Mutations in a nanobody directed at a fungal Costars domain-containing protein

The starting design was a 121-residue nanobody (VHH) with no well-defined pose on its target, a Costars domain-containing protein from Agaricales, possibly represented by a single domain. All structures and binding changes were computed, not measured.

Target: MRWRFEVRVRTLFLLQMSLNTAHEIEILKNAIKDNGTTGSDGKKSVAYGILFDKTANTLEALNGTLRAAKRQKKVAFDAELLMMPRDKDVQVTLLED

Starting design: QVQLVESGGGLVQAGGSLRLSCAASGYTSSVDAMGWFRQAPGKEREGVAAMLSRSGSTLYADSVKGRFTISRDKGKNTVYLQMDSLKPEDTATYYCAAIYLTPSLRLSYQWGQGTQVTVSS

Predicted starting complex, target first:
Amino acid sequence: MRWRFEVRVRTLFLLQMSLNTAHEIEILKNAIKDNGTTGSDGKKSVAYGILFDKTANTLEALNGTLRAAKRQKKVAFDAELLMMPRDKDVQVTLLED
Amino acid sequence: QVQLVESGGGLVQAGGSLRLSCAASGYTSSVDAMGWFRQAPGKEREGVAAMLSRSGSTLYADSVKGRFTISRDKGKNTVYLQMDSLKPEDTATYYCAAIYLTPSLRLSYQWGQGTQVTVSS
């Protein structure tokens, strides 16, 4: 069966996401803890723009790591797709330490 | 956001070669993959090749596999499509695309303006 090009691209992404994701998610969580502020609910949040800048040298694909962490319910953010500079102020909240 | 500028299109005889370039600028570190798509008149746009930004992994449409090669210039945010053994059916407008994977696992695209490739018999 011949799959559509877009399905094959998604499949390759999903395979890539399963590799080294745990380590990258820990880097992300530490960046949120180190650079965020604590809200009234006790959870740390940080602006996407700050994460973008602070992880530039430690995460090759910040949006991939954010996507994996959100899927695992470890972070929350209110956007379908995060893009700079449009979304620099979108808050990324750490749900699970 | 990114800006994408394609170049390298033109007229070539069947069996010939062309190399397309796509210069990306802006917030390129947020892009999950770069790709080449094409659209012939009266047809739907179709994927040709893609390269994942993180791993460099590539894939190709079956119709171009073995003839086309996607590559990139690591320090310059430029992606290339080397097209060899061109056929008249490769005639199309070729678009560079920045590809994003959303949290809902759908693909989202930003497109260049396109460059025309015409292969004469």

Residues are numbered sequentially along each chain, not by an antibody convention. All mutations were in the nanobody, and each mutant was built from and compared with the best design so far, called the parent.

(1) Y27H/R54N placed an imidazole in CDR1 and removed a positive charge from CDR2. Neither original residue had an assignable target partner. With these mutations, the parent was predicted to be matched as a binder. The pose remained unresolved, and the starting design stayed the parent.

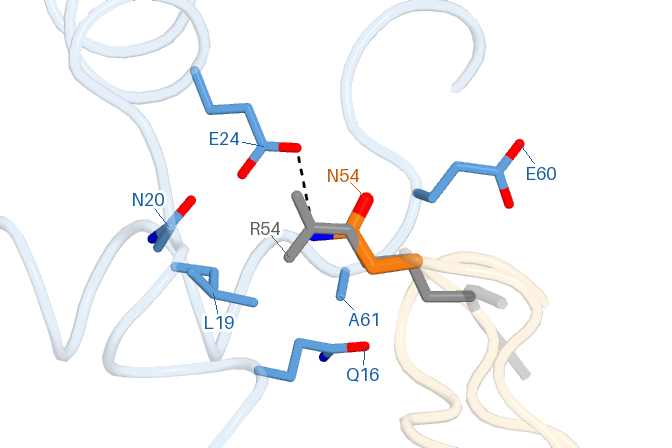
R54N near target Q16, E24 and E60, with the old side chain gray, the new one orange and target residues blue. Throughout, dashed lines are the polar contacts of just the one model drawn; the description keeps to bonds found in a majority of the models.

(2) Y27V/L59I introduced β-branched side chains in CDR1 and CDR2, again at positions without known contacts. Toward the target, this mutant was modelled as neither stronger nor weaker. No reliable interface emerged, and it was set aside.

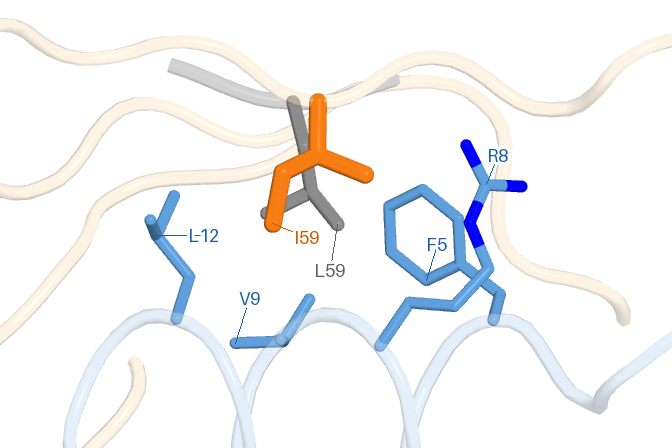
L59I with target F5, R8, V9 and L12.

(3) D32Y/Y100W replaced a CDR1 carboxylate with a ring and enlarged a CDR3 aromatic, neither having defined contacts. Predicted binding dropped. The mutant also lacked a dependable pose, leaving the loss unexplained.

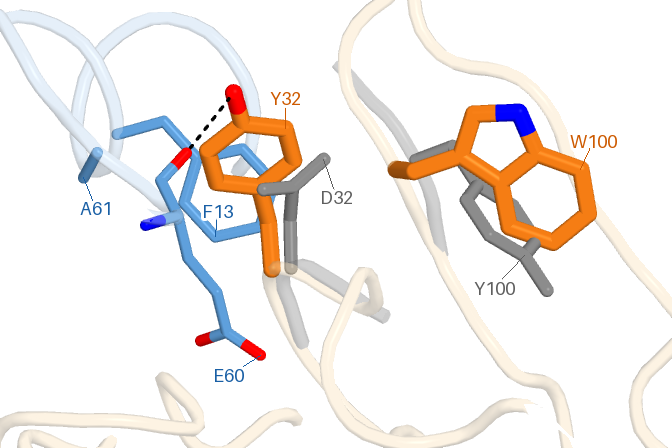
D32Y/Y100W near target F13, E60 and A61, with the old binder laid onto the new pose.

(4) D32P/Y109F constrained the CDR1 backbone and removed a CDR3 hydroxyl, with no established contacts at either site. The mutant was expected to equal the parent. Its placement stayed uncertain, and neither mutation was retained.

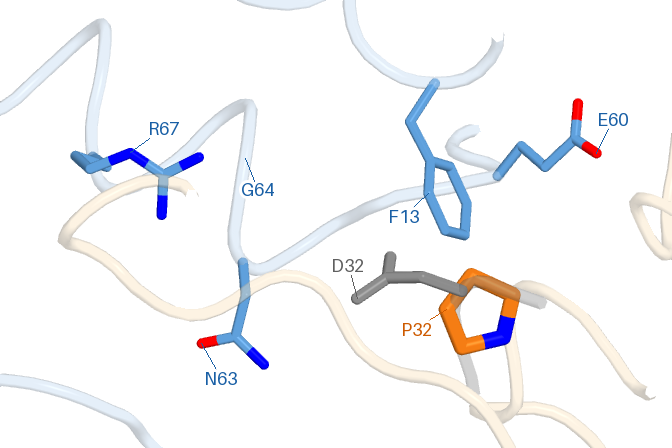
D32P with target F13, E60, N63 and R67.

(5) S55H/Q110V exchanged polar residues of unknown contacts for histidine in CDR2 and valine in CDR3. The computed binder was no stronger or weaker than the parent. It too failed to settle on the target.

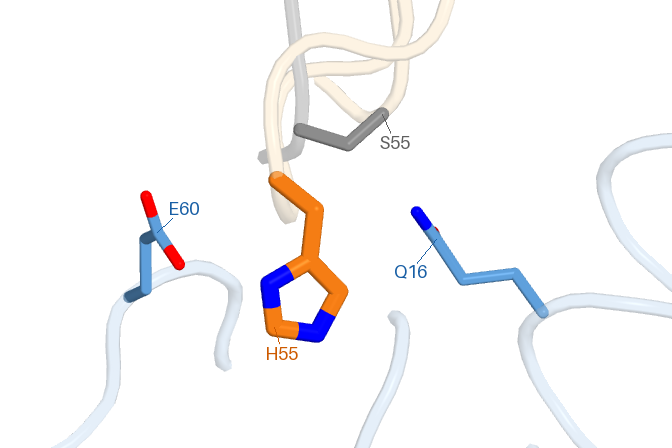
S55H with target Q16 and E60.

(6) S29G/L52I removed a small CDR1 side chain and shifted the branch point of one in CDR2, neither with an identified partner. Predicted binding stayed level. The pose was still ambiguous, and the parent was kept.

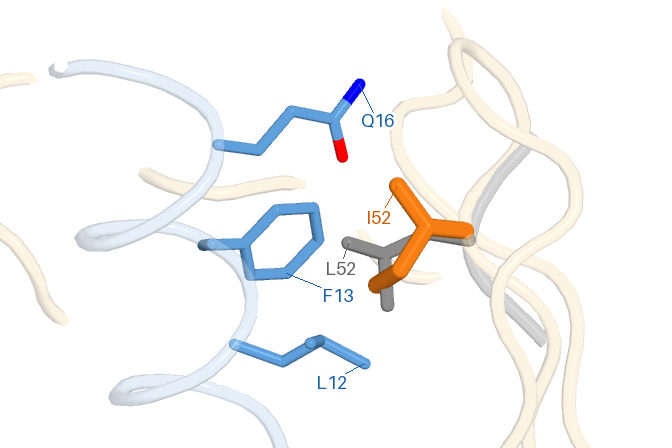
L52I with target L12, F13 and Q16.

(7) I99T/S108G reduced hydrophobic bulk and added flexibility in CDR3, whose contacts were undetermined. The parent was predicted to remain the better binder. Neither design had a credible interface from which to infer why.

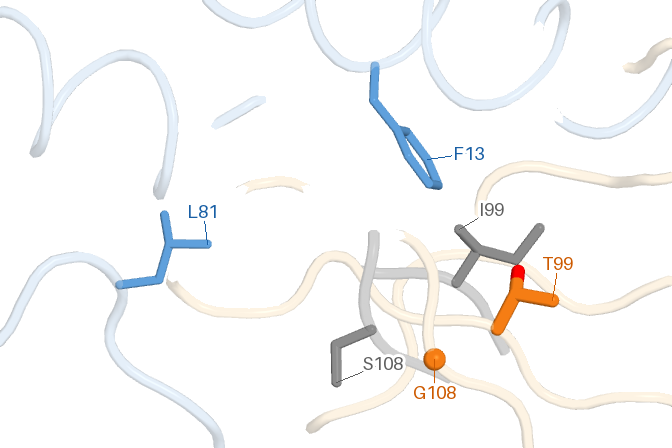
I99T/S108G with target F13 and L81.

(8) L59W/L107K replaced leucines without assigned partners by a large ring in CDR2 and a positive charge in CDR3. This mutant was modelled as the weaker binder. Its pose was unreliable, so the cause remained open.

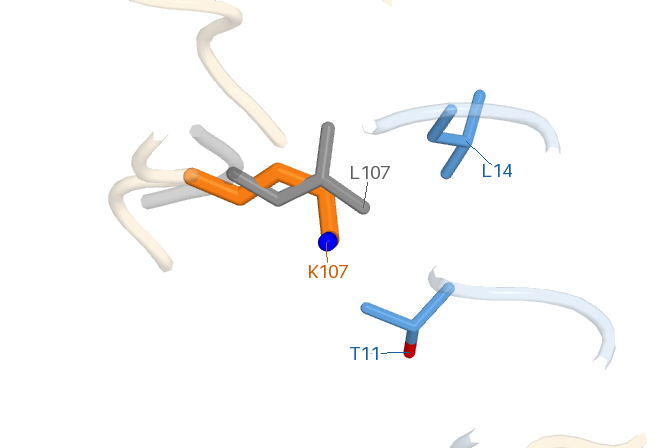
L107K near target T11 and L14, with the old binder laid onto the new pose.

(9) S55W/P103Y put aromatics in CDR2 and CDR3, replacing residues with no defined contacts. Predicted binding rose sharply, and the mutant became the parent. A well-defined pose appeared, with W55 against target Q16 and M17. Y103 lay against target K70 and R71 and formed a backbone-to-backbone hydrogen bond with E80. Replacing proline frees a backbone NH, and a ring can rest on the aliphatic stems of lysine and arginine. Both might have helped, although this mutant alone could not separate the two mutations.

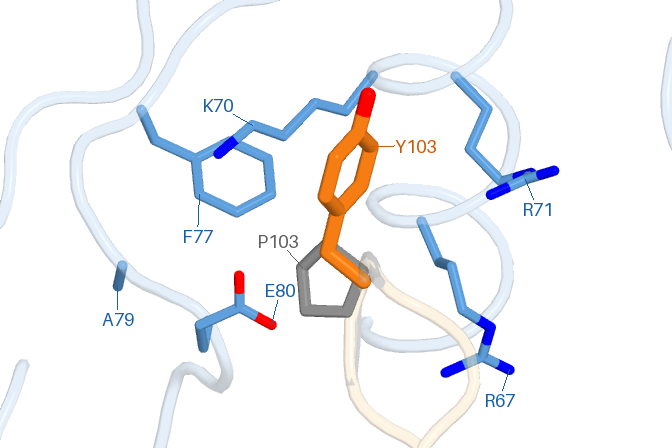
P103Y with target R67, K70, R71 and E80.

(10) D32E/A33L enlarged neighboring CDR1 residues that both rested against target F13. The parent was predicted to be much the better binder. The mutant lost the defined pose, suggesting that the space around F13 could not accommodate one or both larger side chains.

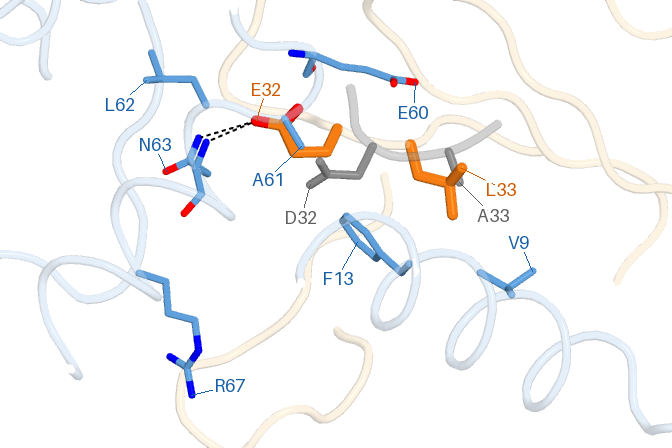
D32E/A33L with target V9, F13, E60 and R67.

(11) W55S restored the original CDR2 serine, removing the ring that contacted target Q16 and M17. This mutant was modelled as the stronger binder and became the parent. S55 only grazed Q16, and nanobody L52 lost its contact with that residue. The contacts did not explain the gain, though the bulky ring may have fitted poorly. P103Y was now the only difference from the start, so it accounted for the improvement so far.

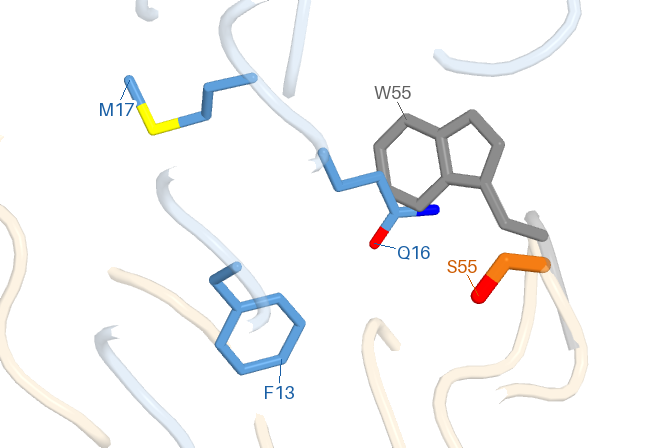
W55S with target F13, Q16 and M17.

(12) S30G removed a CDR1 side chain that lightly touched target F52. Predicted binding fell steeply. G30 brushed target F52 and N63. Elsewhere, nanobody L52 and R54 gained packing on Q16, and R54 on E24, while nanobody Q1 lost target M83. These shifts hardly explained so large a loss; glycine may have loosened the loop.

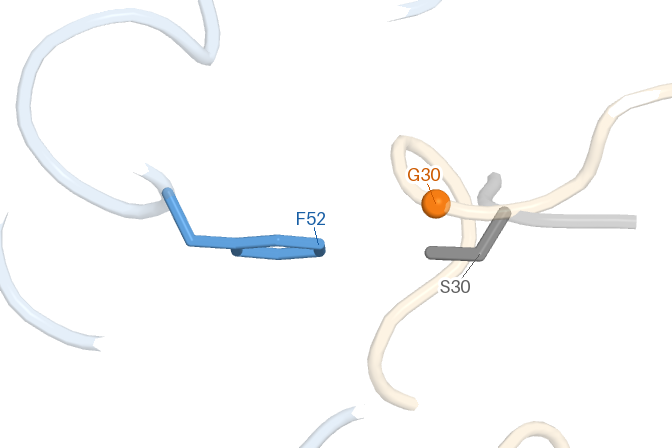
S30G with target F52.

(13) S53V introduced a branched hydrophobe at a CDR2 position with no persistent target contact. The parent was expected to bind far better. V53 met target loop residues E60 and A61. Nanobody S29 gained packing on F52 and a backbone hydrogen bond with L62, and the S30 backbone bonded to N63. However, nanobody Q1 lost M83 and L105 lost L14. Valine possibly shifted the binder, trading hydrophobic contacts for less useful ones.

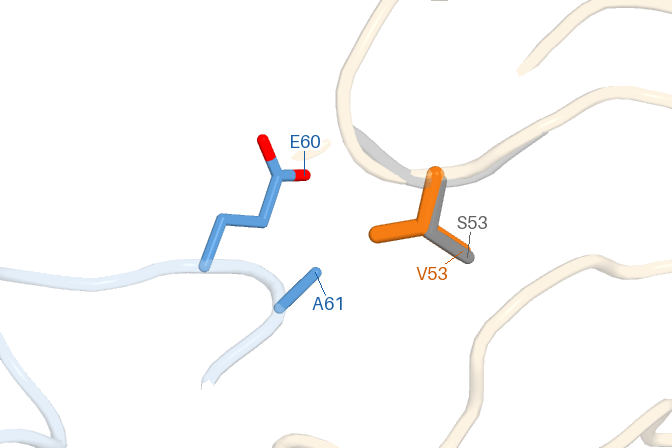
S53V near target E60 and A61, with the old binder laid onto the new pose.

(14) Y27F/L101Y altered CDR1 and CDR3. Y27 had rested on target F52, M84 and P85, while L101 lay against F13 and R67, hydrogen-bonding to the latter through its backbone. The mutant was modelled as much the weaker binder. It had no reliable pose. Crowding by tyrosine between F13 and R67 was a plausible cause, but the mutations were not tested singly.

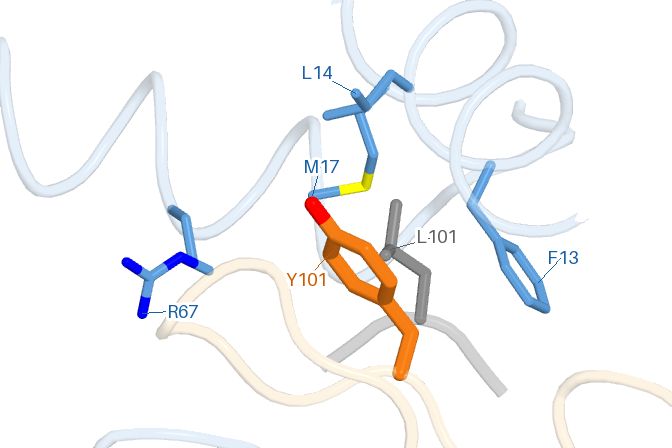
L101Y with target F13, L14, M17 and R67.

(15) Y103G removed a CDR3 ring that contacted target N63, R67, F77, E80, L81 and L82. The tyrosine had also hydrogen-bonded to N63 and the L82 backbone, and paired main chains with E80. Predicted binding dropped sharply. G103 retained only hydrogen bonds from its backbone to E80. New contacts of nanobody S29 with F52, and of R54 and S55 with Q16, did not compensate. Backbone pairing therefore seemed insufficient without a large side chain.

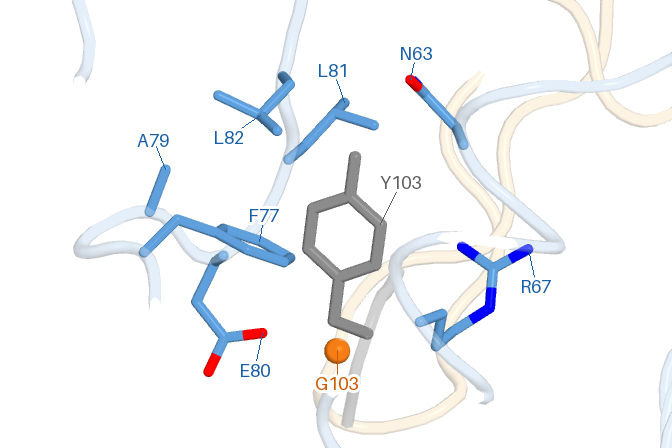
Y103G with target N63, R67, F77, E80, L81 and L82.

(16) Y103F/L107V removed the hydroxyl from the same tyrosine, which bonded to target N63 and L82, and shortened a CDR3 leucine lying on E6, V9 and F13. The parent was predicted to remain the better binder. F103 kept the E80 backbone bond but packed only against R67 and E80. V107 reached only E6, which nanobody Y109 now also touched. Reduced contact at either position could have caused the loss.

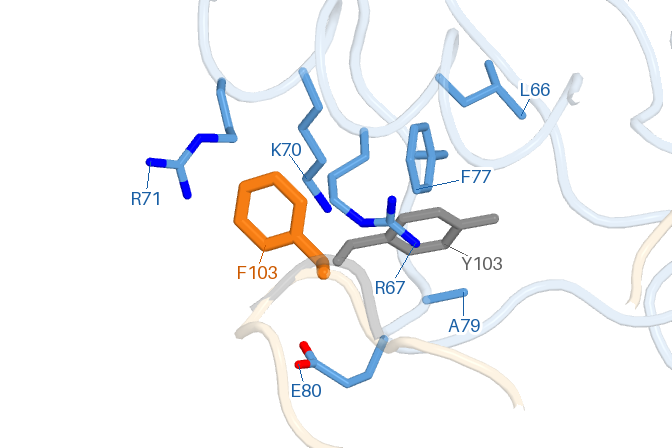
Y103F with target R67, K70, R71, F77 and E80.

(17) Y27F/Y103W changed the CDR1 tyrosine on target F52, M84 and P85 and the CDR3 tyrosine reaching N63, R67, F77 and E80 to L82. This mutant was modelled as the stronger binder and became the parent. F27 kept the same nonpolar partners. W103 lay against R67, K70 and E80, retained the E80 backbone pairing and added a hydrogen bond from its backbone to R71. Nanobody T102 also gained one to E80. The broad indole may have suited the basic side chains, making the hydroxyl dispensable, but neither mutation was isolated. The tolerance of F27 here pointed toward L101Y as the problem in mutant 14.

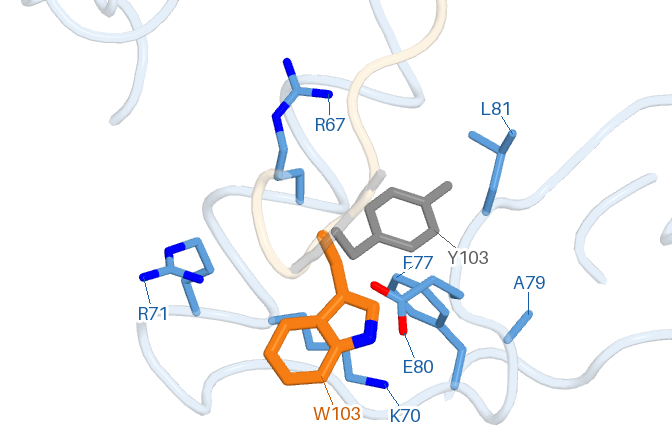
Y103W with target R67, K70, R71 and E80.

(18) R54W/S104N replaced a CDR2 arginine that formed salt bridges with target E24 and E60, and a CDR3 serine hydrogen-bonded to E80. Predicted binding dropped. W54 lay against Q16 and hydrogen-bonded to E60, but the salt bridges were gone. N104 kept a bond to E80, whereas nanobody T102 lost its own. Lost charge pairing, disturbed bonding around E80, or both were likely responsible.

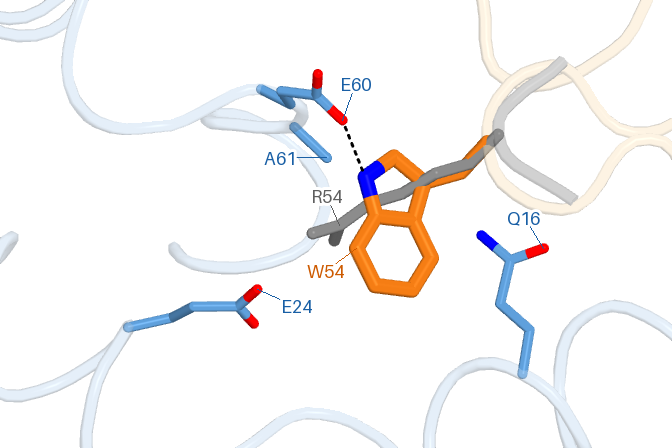
R54W with target Q16, E24, E60 and A61.

Mutant 17 was the best design overall. It differed from the start only by Y27F/P103W, had a well-defined modelled interface and was predicted to bind far more strongly.

Final design: QVQLVESGGGLVQAGGSLRLSCAASGFTSSVDAMGWFRQAPGKEREGVAAMLSRSGSTLYADSVKGRFTISRDKGKNTVYLQMDSLKPEDTATYYCAAIYLTWSLRLSYQWGQGTQVTVSS

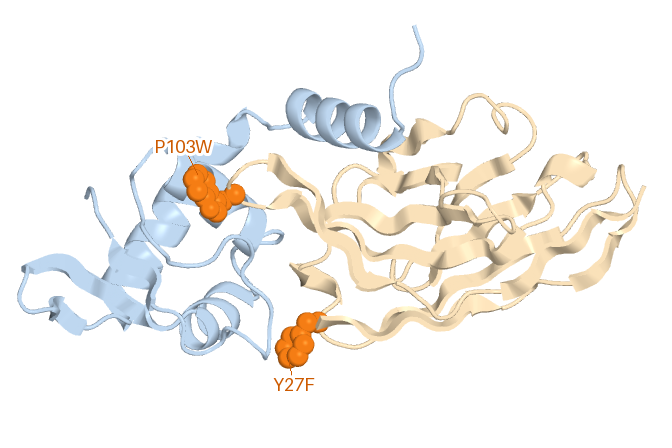
The final complex, with the target pale blue, the nanobody pale orange and side chains differing from the start as orange spheres.

The predictions favored, above all, a large aromatic at nanobody position 103, lying beside target R67 and K70 and pairing its backbone with E80. Tyrosine sufficed to establish the pose, and the best design carried tryptophan. Small polar T102 and S104 added hydrogen bonds to E80.

Along the target helix from F5 to Q16, the favored design used compact residues at 32 and 33 and leucines at 52, 59, 101, 105 and 107, with framework F37 and CDR2 A50 covering F5. Nanobody F27 and Y100, together with Q1 and Q110, covered the nonpolar patch formed by target F52, L81 and M83 to P85. Charges were paired through nanobody D32 with target R67 and nanobody R54 with target E24 and E60, although framework K65 remained near the like-charged target R8.

Among single mutations, the predictions disfavored glycine at 30 or 103, valine at 53 and tryptophan at 55, where serine bonded to target Q16 in the final design. Paired mutations suggested, less firmly, avoiding extra bulk at 32, 33 and 101 around target F13, a shorter side chain at 107 and loss of the positive charge at 54.